# A nanobody against a YqaJ domain-containing protein

The target is a YqaJ domain-containing protein from Trichonephila clavata, possibly a single domain of it.

Target sequence: MEYGESHEGEALKSLENALGLKIRPCGLFIHPKLQYLAATPDGLVDDGIVEVKCPASCQDITPNQAISLKKFLFWKIDRFGQIHANTNHDYFYQVQGQLQVTEKEYCFFVMWTKKGCEMEKIFRDNDF

Starting nanobody, numbered sequentially along the chain: EVQLLESGGGLVQPGGSLRLSCAASGRFFSTFDVGWFRQAPGKGREFVATIRSHGGTTYYGDSVKGRFTISRDNSKNTAYLQMNSLRAEDTAVYYCAADPLSSDEYYRPENYQYWGQGTQVTVSS

Modelled complex:
Amino acid sequence: MEYGESHEGEALKSLENALGLKIRPCGLFIHPKLQYLAATPDGLVDDGIVEVKCPASCQDITPNQAISLKKFLFWKIDRFGQIHANTNHDYFYQVQGQLQVTEKEYCFFVMWTKKGCEMEKIFRDNDF
Amino acid sequence: EVQLLESGGGLVQPGGSLRLSCAASGRFFSTFDVGWFRQAPGKGREFVATIRSHGGTTYYGDSVKGRFTISRDNSKNTAYLQMNSLRAEDTAVYYCAADPLSSDEYYRPENYQYWGQGTQVTVSS
Repeated sequence: MEYGESHEGEALKSLENALGLKIRPCGLFIHPKLQYLAATPDGLVDDGIVEVKCPASCQDITPNQAISLKKFLFWKIDRFGQIHANTNHDYFYQVQGQLQVTEKEYCFFVMWTKKGCEMEKIFRDNDF
Repeated sequence: EVQLLESGGGLVQPGGSLRLSCAASGRFFSTFDVGWFRQAPGKGREFVATIRSHGGTTYYGDSVKGRFTISRDNSKNTAYLQMNSLRAEDTAVYYCAADPLSSDEYYRPENYQYWGQGTQVTVSS
């Protein structure tokens, strides 16, 4: 059992509390036209999906510390303190793929550690 | 949990200007659509403006279009409503509201999860 998978429940509860909403469990989505493509998001909201990463190598630092130490390369912090996805990172391709399969408009992408939680709302890029 | 606090209301003459602020506490302000609604005595809440979390797209109620401008500064966790060319009919309590779900019907108050306490705007000579 992977460390990240064992902590997804804690991460989802943290997000529910922070946003004041309920995240529904979901099963398998199959692409409506390319039926060999499937997705299983970690959760569902209205017109969105939720994807959680709980990297074991970062479990004892905050997500912002992990970004600053270059231990979570998916995110960069801009001059205003806001995080942004590196669109060349594999996670970005995974997120866009899941959005295409599920036909949802956005993904709450969450990094969770025992020290904190950080999130970006990533919208589907139909040109990607 | 997000808390919203409006400020900047007050008394102003017709034709004047006023800038409202909506300061958010809590996390993830950049993921919320922010809306402004207003309520005059004895009336329901009227949609004023919304700014989307994604792309900064803005929408305005017909009665304020061209006179009001909504904006946001995610680094300060704050949204703004610049109100120009104010009229007596703009007199109302103005409420800030936030929606994390990017609901299509941005003009419906029921689609907003969090609400501020409101700030009074009075336009009177």

All structures and effects on binding described here come from computational prediction, not from measurement.

## CDR2 and target F123

The first design combines S53V and H54W in CDR2 with Q113W in CDR3. In the starting template, H54 rests against target F123, while S53 only grazes target K121 and F123, and Q113 grazes target L19 and G20. Predicted affinity falls sharply. No reliable complex emerges, so although the added bulk may be hard to accommodate, no single replacement can be blamed.

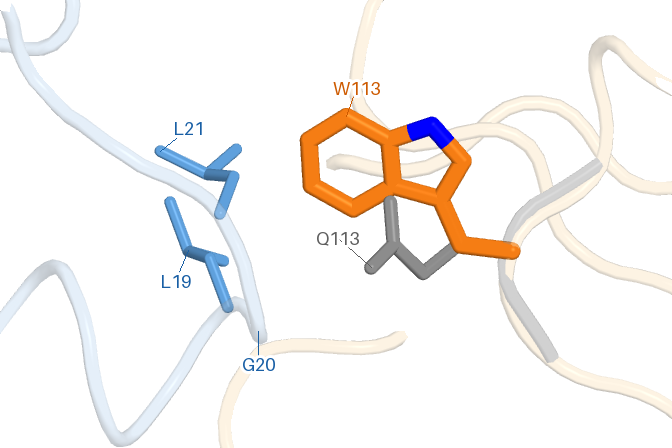
Q113W laid onto the earlier pose near target L19, G20 and L21, with the old side chain gray, the new one orange and target residues blue. Throughout, dashed lines are the polar contacts of just the one model drawn; some don't hold up in repeat predictions, and the text doesn't count them.

The next design pairs H54D, at the contact with target F123, with N111S, at a CDR3 position that makes no lasting contact. It is predicted to bind better and becomes the template. D54 still lies against F123, and S111 stays off the target. Elsewhere, binder D33 gains a salt bridge and S53 a hydrogen bond to target K121, and P100 reaches target L19, while L101 loses a backbone hydrogen bond to target Y106. Better engagement of the lysine plausibly explains the gain, though this design does not separate the two replacements.

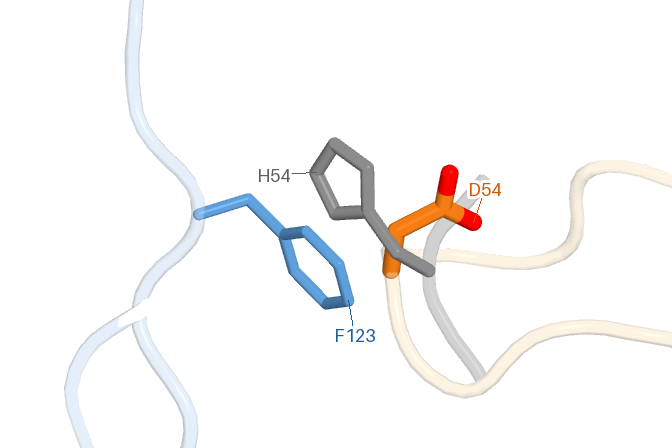
H54D beside target F123.

## The rim of the site

R27Y replaces a CDR1 arginine that forms a salt bridge with target E118 and a hydrogen bond to the backbone of target C117. The replacement is predicted to be deleterious. Y27 finds no stable partner, probably because a neutral ring cannot reproduce the arginine's charge and flexible reach.

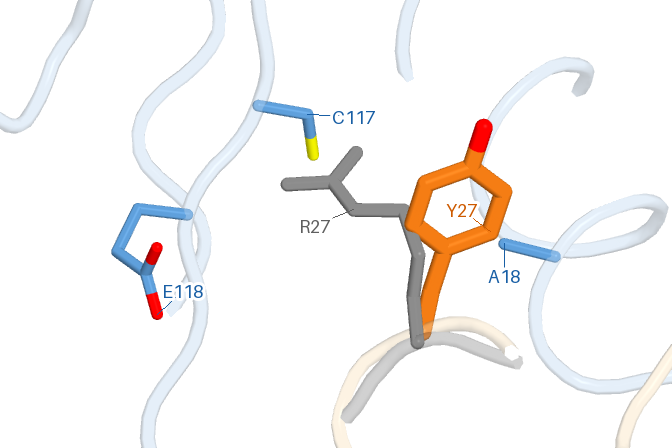
R27Y near target A18, C117 and E118.

In CDR3, L101Y changes a leucine nestled among target L21, V45, D46 and F108. Predicted affinity decreases, and the template stands. The tyrosine keeps L21 and V45 and hydrogen-bonds to the backbone of target K22, but gives up D46 and F108. This largely nonpolar patch seems to suit a compact aliphatic side chain better than a long polar ring.

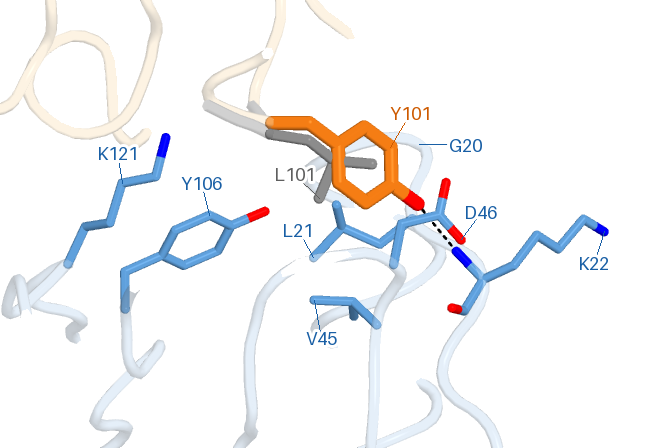
L101Y among target L21, K22, V45 and D46.

## CDR1 and CDR2 along the target strand

F28L and D54E are tried together. Binder F28 spans A18 and L19 on a target helix and C117, E118 and M119 on a target strand, while D54 meets F123 farther along that strand. The pair is computed to be strongly unfavorable. With no trustworthy pose to inspect, this design cannot say which replacement is responsible.

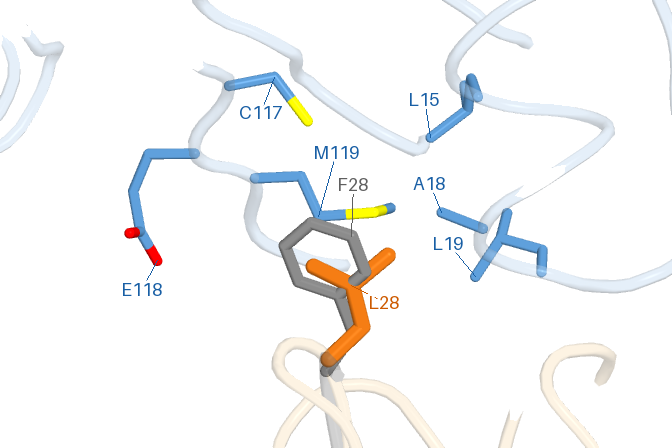
F28L between target A18 and L19 and the strand from C117 to M119.

D54E alone lengthens the acidic side chain beside target F123 by one methylene. This design is predicted to bind much worse. It too has no dependable pose, so D54E could account for the preceding result by itself. Since the charge is unchanged, the position seems sensitive to length or geometry, though the contacts do not reveal why.

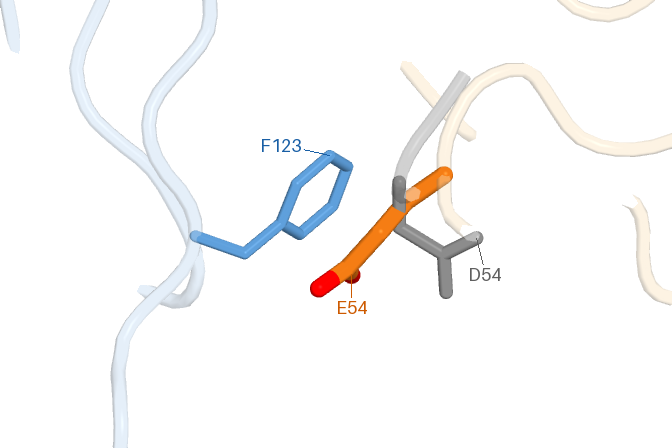
D54E next to target F123.

The following design carries T31W and Q113N. In CDR1, T31 lies against target M119 and K121 and hydrogen-bonds to K121 through its backbone; Q113 now touches target G20 and hydrogen-bonds to its backbone. Predicted affinity drops steeply, and the nanobody is not placed with any certainty. Tryptophan may crowd the strand, or the shorter asparagine may fall short of G20.

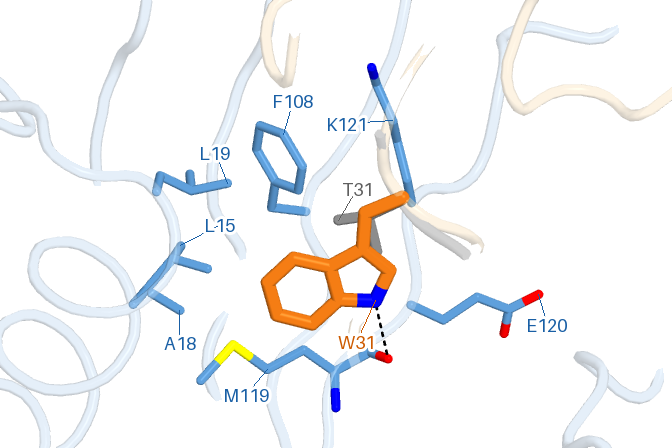
T31W near target L19, F108, M119 and K121.

T31V, at the same contact with target M119 and K121, comes with D54H, which restores the original histidine beside target F123. The combination is computed to be unfavorable. V31 keeps the threonine's interactions and adds target F108, but H54 no longer holds F123, and the salt bridge from binder D33 to target K121 disappears. Those losses suggest that the histidine is the liability, since the starting design also lacks that bridge.

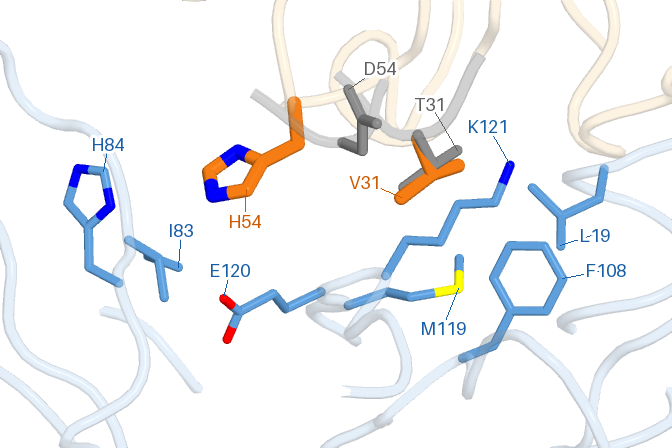
T31V and D54H, with target residues including F108, M119 and K121.

F28V shrinks the aromatic residue that spans the target's helix and strand. It is predicted to be strongly deleterious. Valine retains target L19 and M119 but loses A18, C117 and E118, and neighboring binder R27 loses its hydrogen bond to C117. The broad phenyl ring apparently both covers this surface and helps position the arginine.

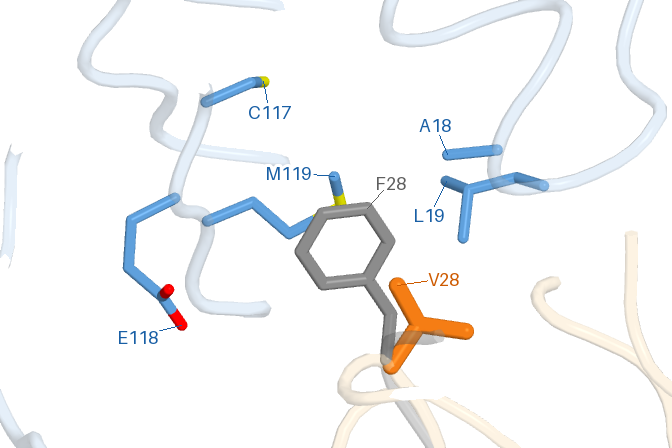
F28V facing target A18, L19, C117, E118 and M119.

## CDR3 and CDR1 around target L19 and K121

P100E and Y114D put two acids into CDR3. P100 sits against target L19 and L21 and makes a backbone hydrogen bond to target K121, while Y114 hydrogen-bonds to the backbone of L19. Predicted affinity falls a long way. No convincing complex is modelled. Burying a carboxylate against leucines would be costly, which makes E100 a suspect, but its effect is not isolated.

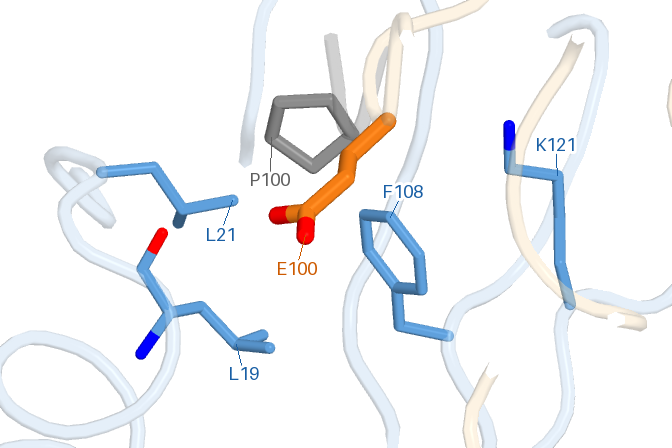
P100E near target L19, L21, F108 and K121.

Another design joins T31I, over target M119 and K121, with P100A, over target L19 and L21. Together they are predicted to be neutral, and the template is kept. I31 adds target L19 and F108, while A100 keeps its backbone hydrogen bond but leaves both leucines. Binder L101 regains its hydrogen bond to target Y106 but loses F108, the bonds from binder D33 to target K121 and from Q113 to G20 vanish, and binder D104 comes close to the like-charged target D47. Gains and losses may simply cancel.

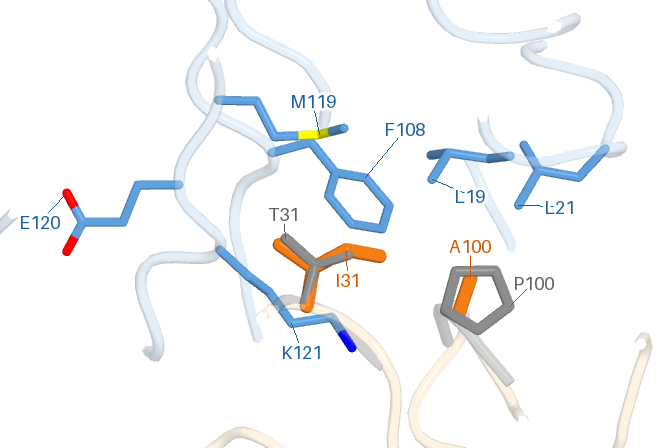
T31I and P100A near target L19, L21, F108, M119 and K121.

F28L returns, now with S102L. F28 covers the helix and strand as before, and CDR3 residue S102 lies against target Y106 and F123 while hydrogen-bonding to target K121. The design is predicted to bind far worse. It yields no credible pose; losing the phenyl ring, the serine hydroxyl or both could be the cause.

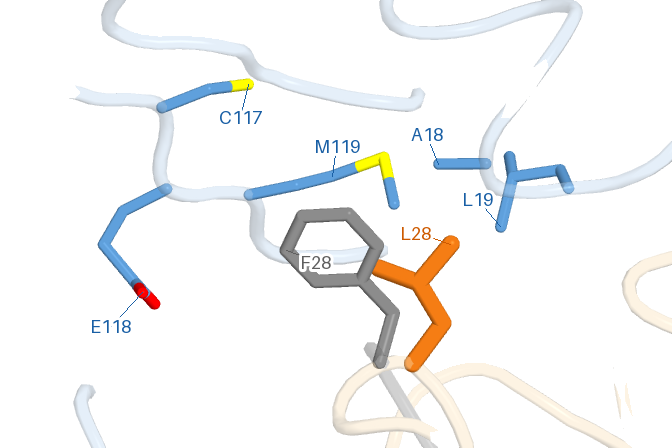
F28L laid onto the earlier pose, near target A18, L19, C117, E118 and M119.

T31V is next tested alone, exchanging a hydroxyl for a methyl beside target M119 and K121. Predicted affinity rises, and this becomes the template. Valine preserves the backbone hydrogen bond and adds target F108, suggesting that a nonpolar group of threonine's size better matches this greasy spot. It also isolates D54H as the harmful half of the earlier pair.

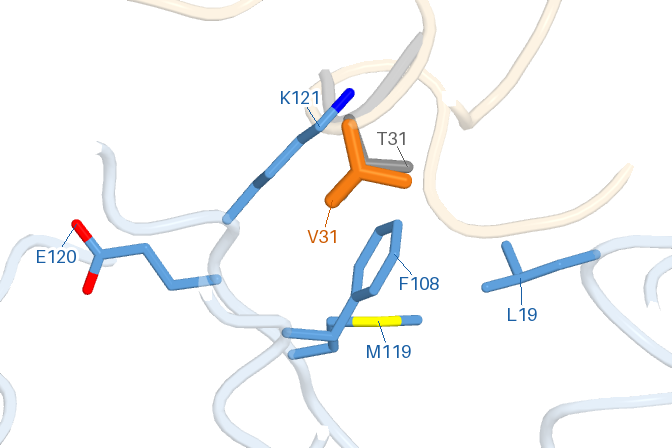
T31V among target L19, F108, M119, E120 and K121.

Three CDR3 replacements follow: L101I, D104R and Y114T. L101 contacts target L21, V45, D46 and F108; D104 has no consistent partner; Y114 leans on target L19 and hydrogen-bonds to the backbones of L19 and G20. The set is predicted to be beneficial and is carried forward. R104 forms a salt bridge with target D47, I101 keeps the leucine's contacts except F108, and T114 leaves the interface. Binder P100 picks up F108, Q113 hydrogen-bonds to the L19 backbone, and V31 reaches target E120. The new charge pair is an appealing explanation, with neighbors covering for lost contacts, but the credit belongs to the set.

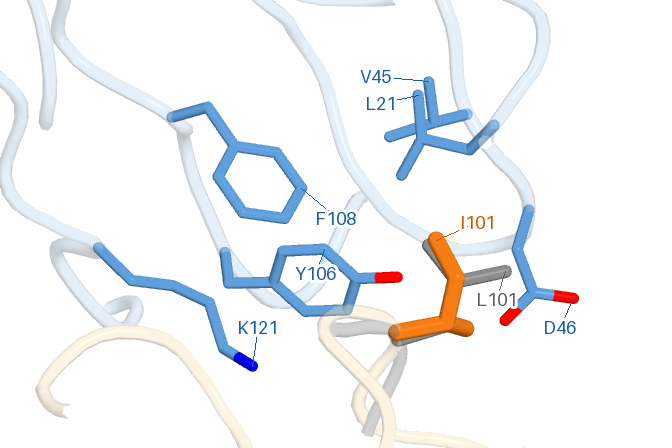
L101I among target L21, V45, D46 and F108.

D33Q and S102V alter two partners of target K121: D33 forms a salt bridge with it, and S102 hydrogen-bonds to it while touching target Y106 and F123. Predicted affinity decreases greatly. Q33 makes no persistent contact, and V102 only brushes Y106 and K121. Depriving the lysine of both polar partners is the likely cause, though their shares are unknown.

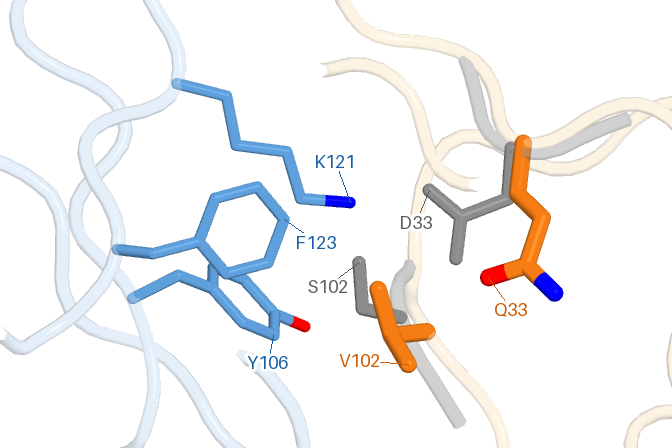
D33Q and S102V near target Y106, K121 and F123.

## The whole interface

The best design carries T31V, H54D, L101I, D104R, N111S and Y114T. It is predicted to bind far better than the starting nanobody, with a confidently modelled interface.

Final sequence: EVQLLESGGGLVQPGGSLRLSCAASGRFFSVFDVGWFRQAPGKGREFVATIRSDGGTTYYGDSVKGRFTISRDNSKNTAYLQMNSLRAEDTAVYYCAADPISSREYYRPESYQTWGQGTQVTVSS

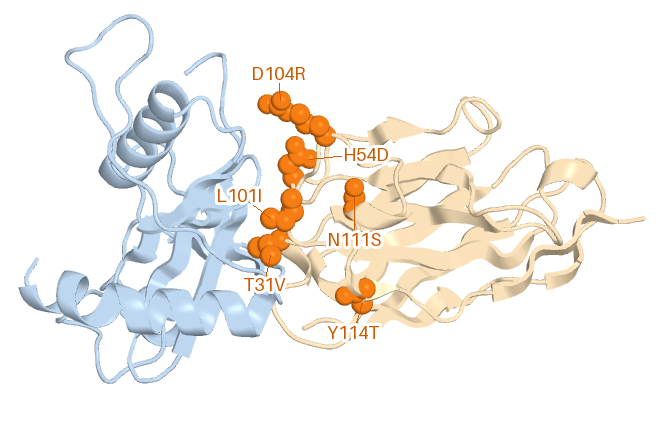
The final complex, with the target pale blue, the binder pale orange and side chains that differ from the start as orange spheres.

The predictions favor a binder that surrounds target K121 with polar partners: an acid at 33, a serine hydroxyl at 102, and the backbones of 31 and 100. They favor nonpolar cover for target L19, L21, V45, F108 and M119, supplied by phenylalanines at 28 and 32, valine at 31, proline at 100 and isoleucine or leucine at 101. At the rim, arginines at 27 and 104 meet target E118 and D47, Q113 bonds to the backbone of target L19 and G20, and a short aspartate at 54 sits beside target F123.

They disfavor shrinking F28 to valine, replacing R27 or the aliphatic residue at 101 with tyrosine, and putting glutamate or histidine at 54. On the less direct evidence of combined replacements, it also seems wise to avoid tryptophan at 31, an acid at 100, and stripping target K121 of its polar partners.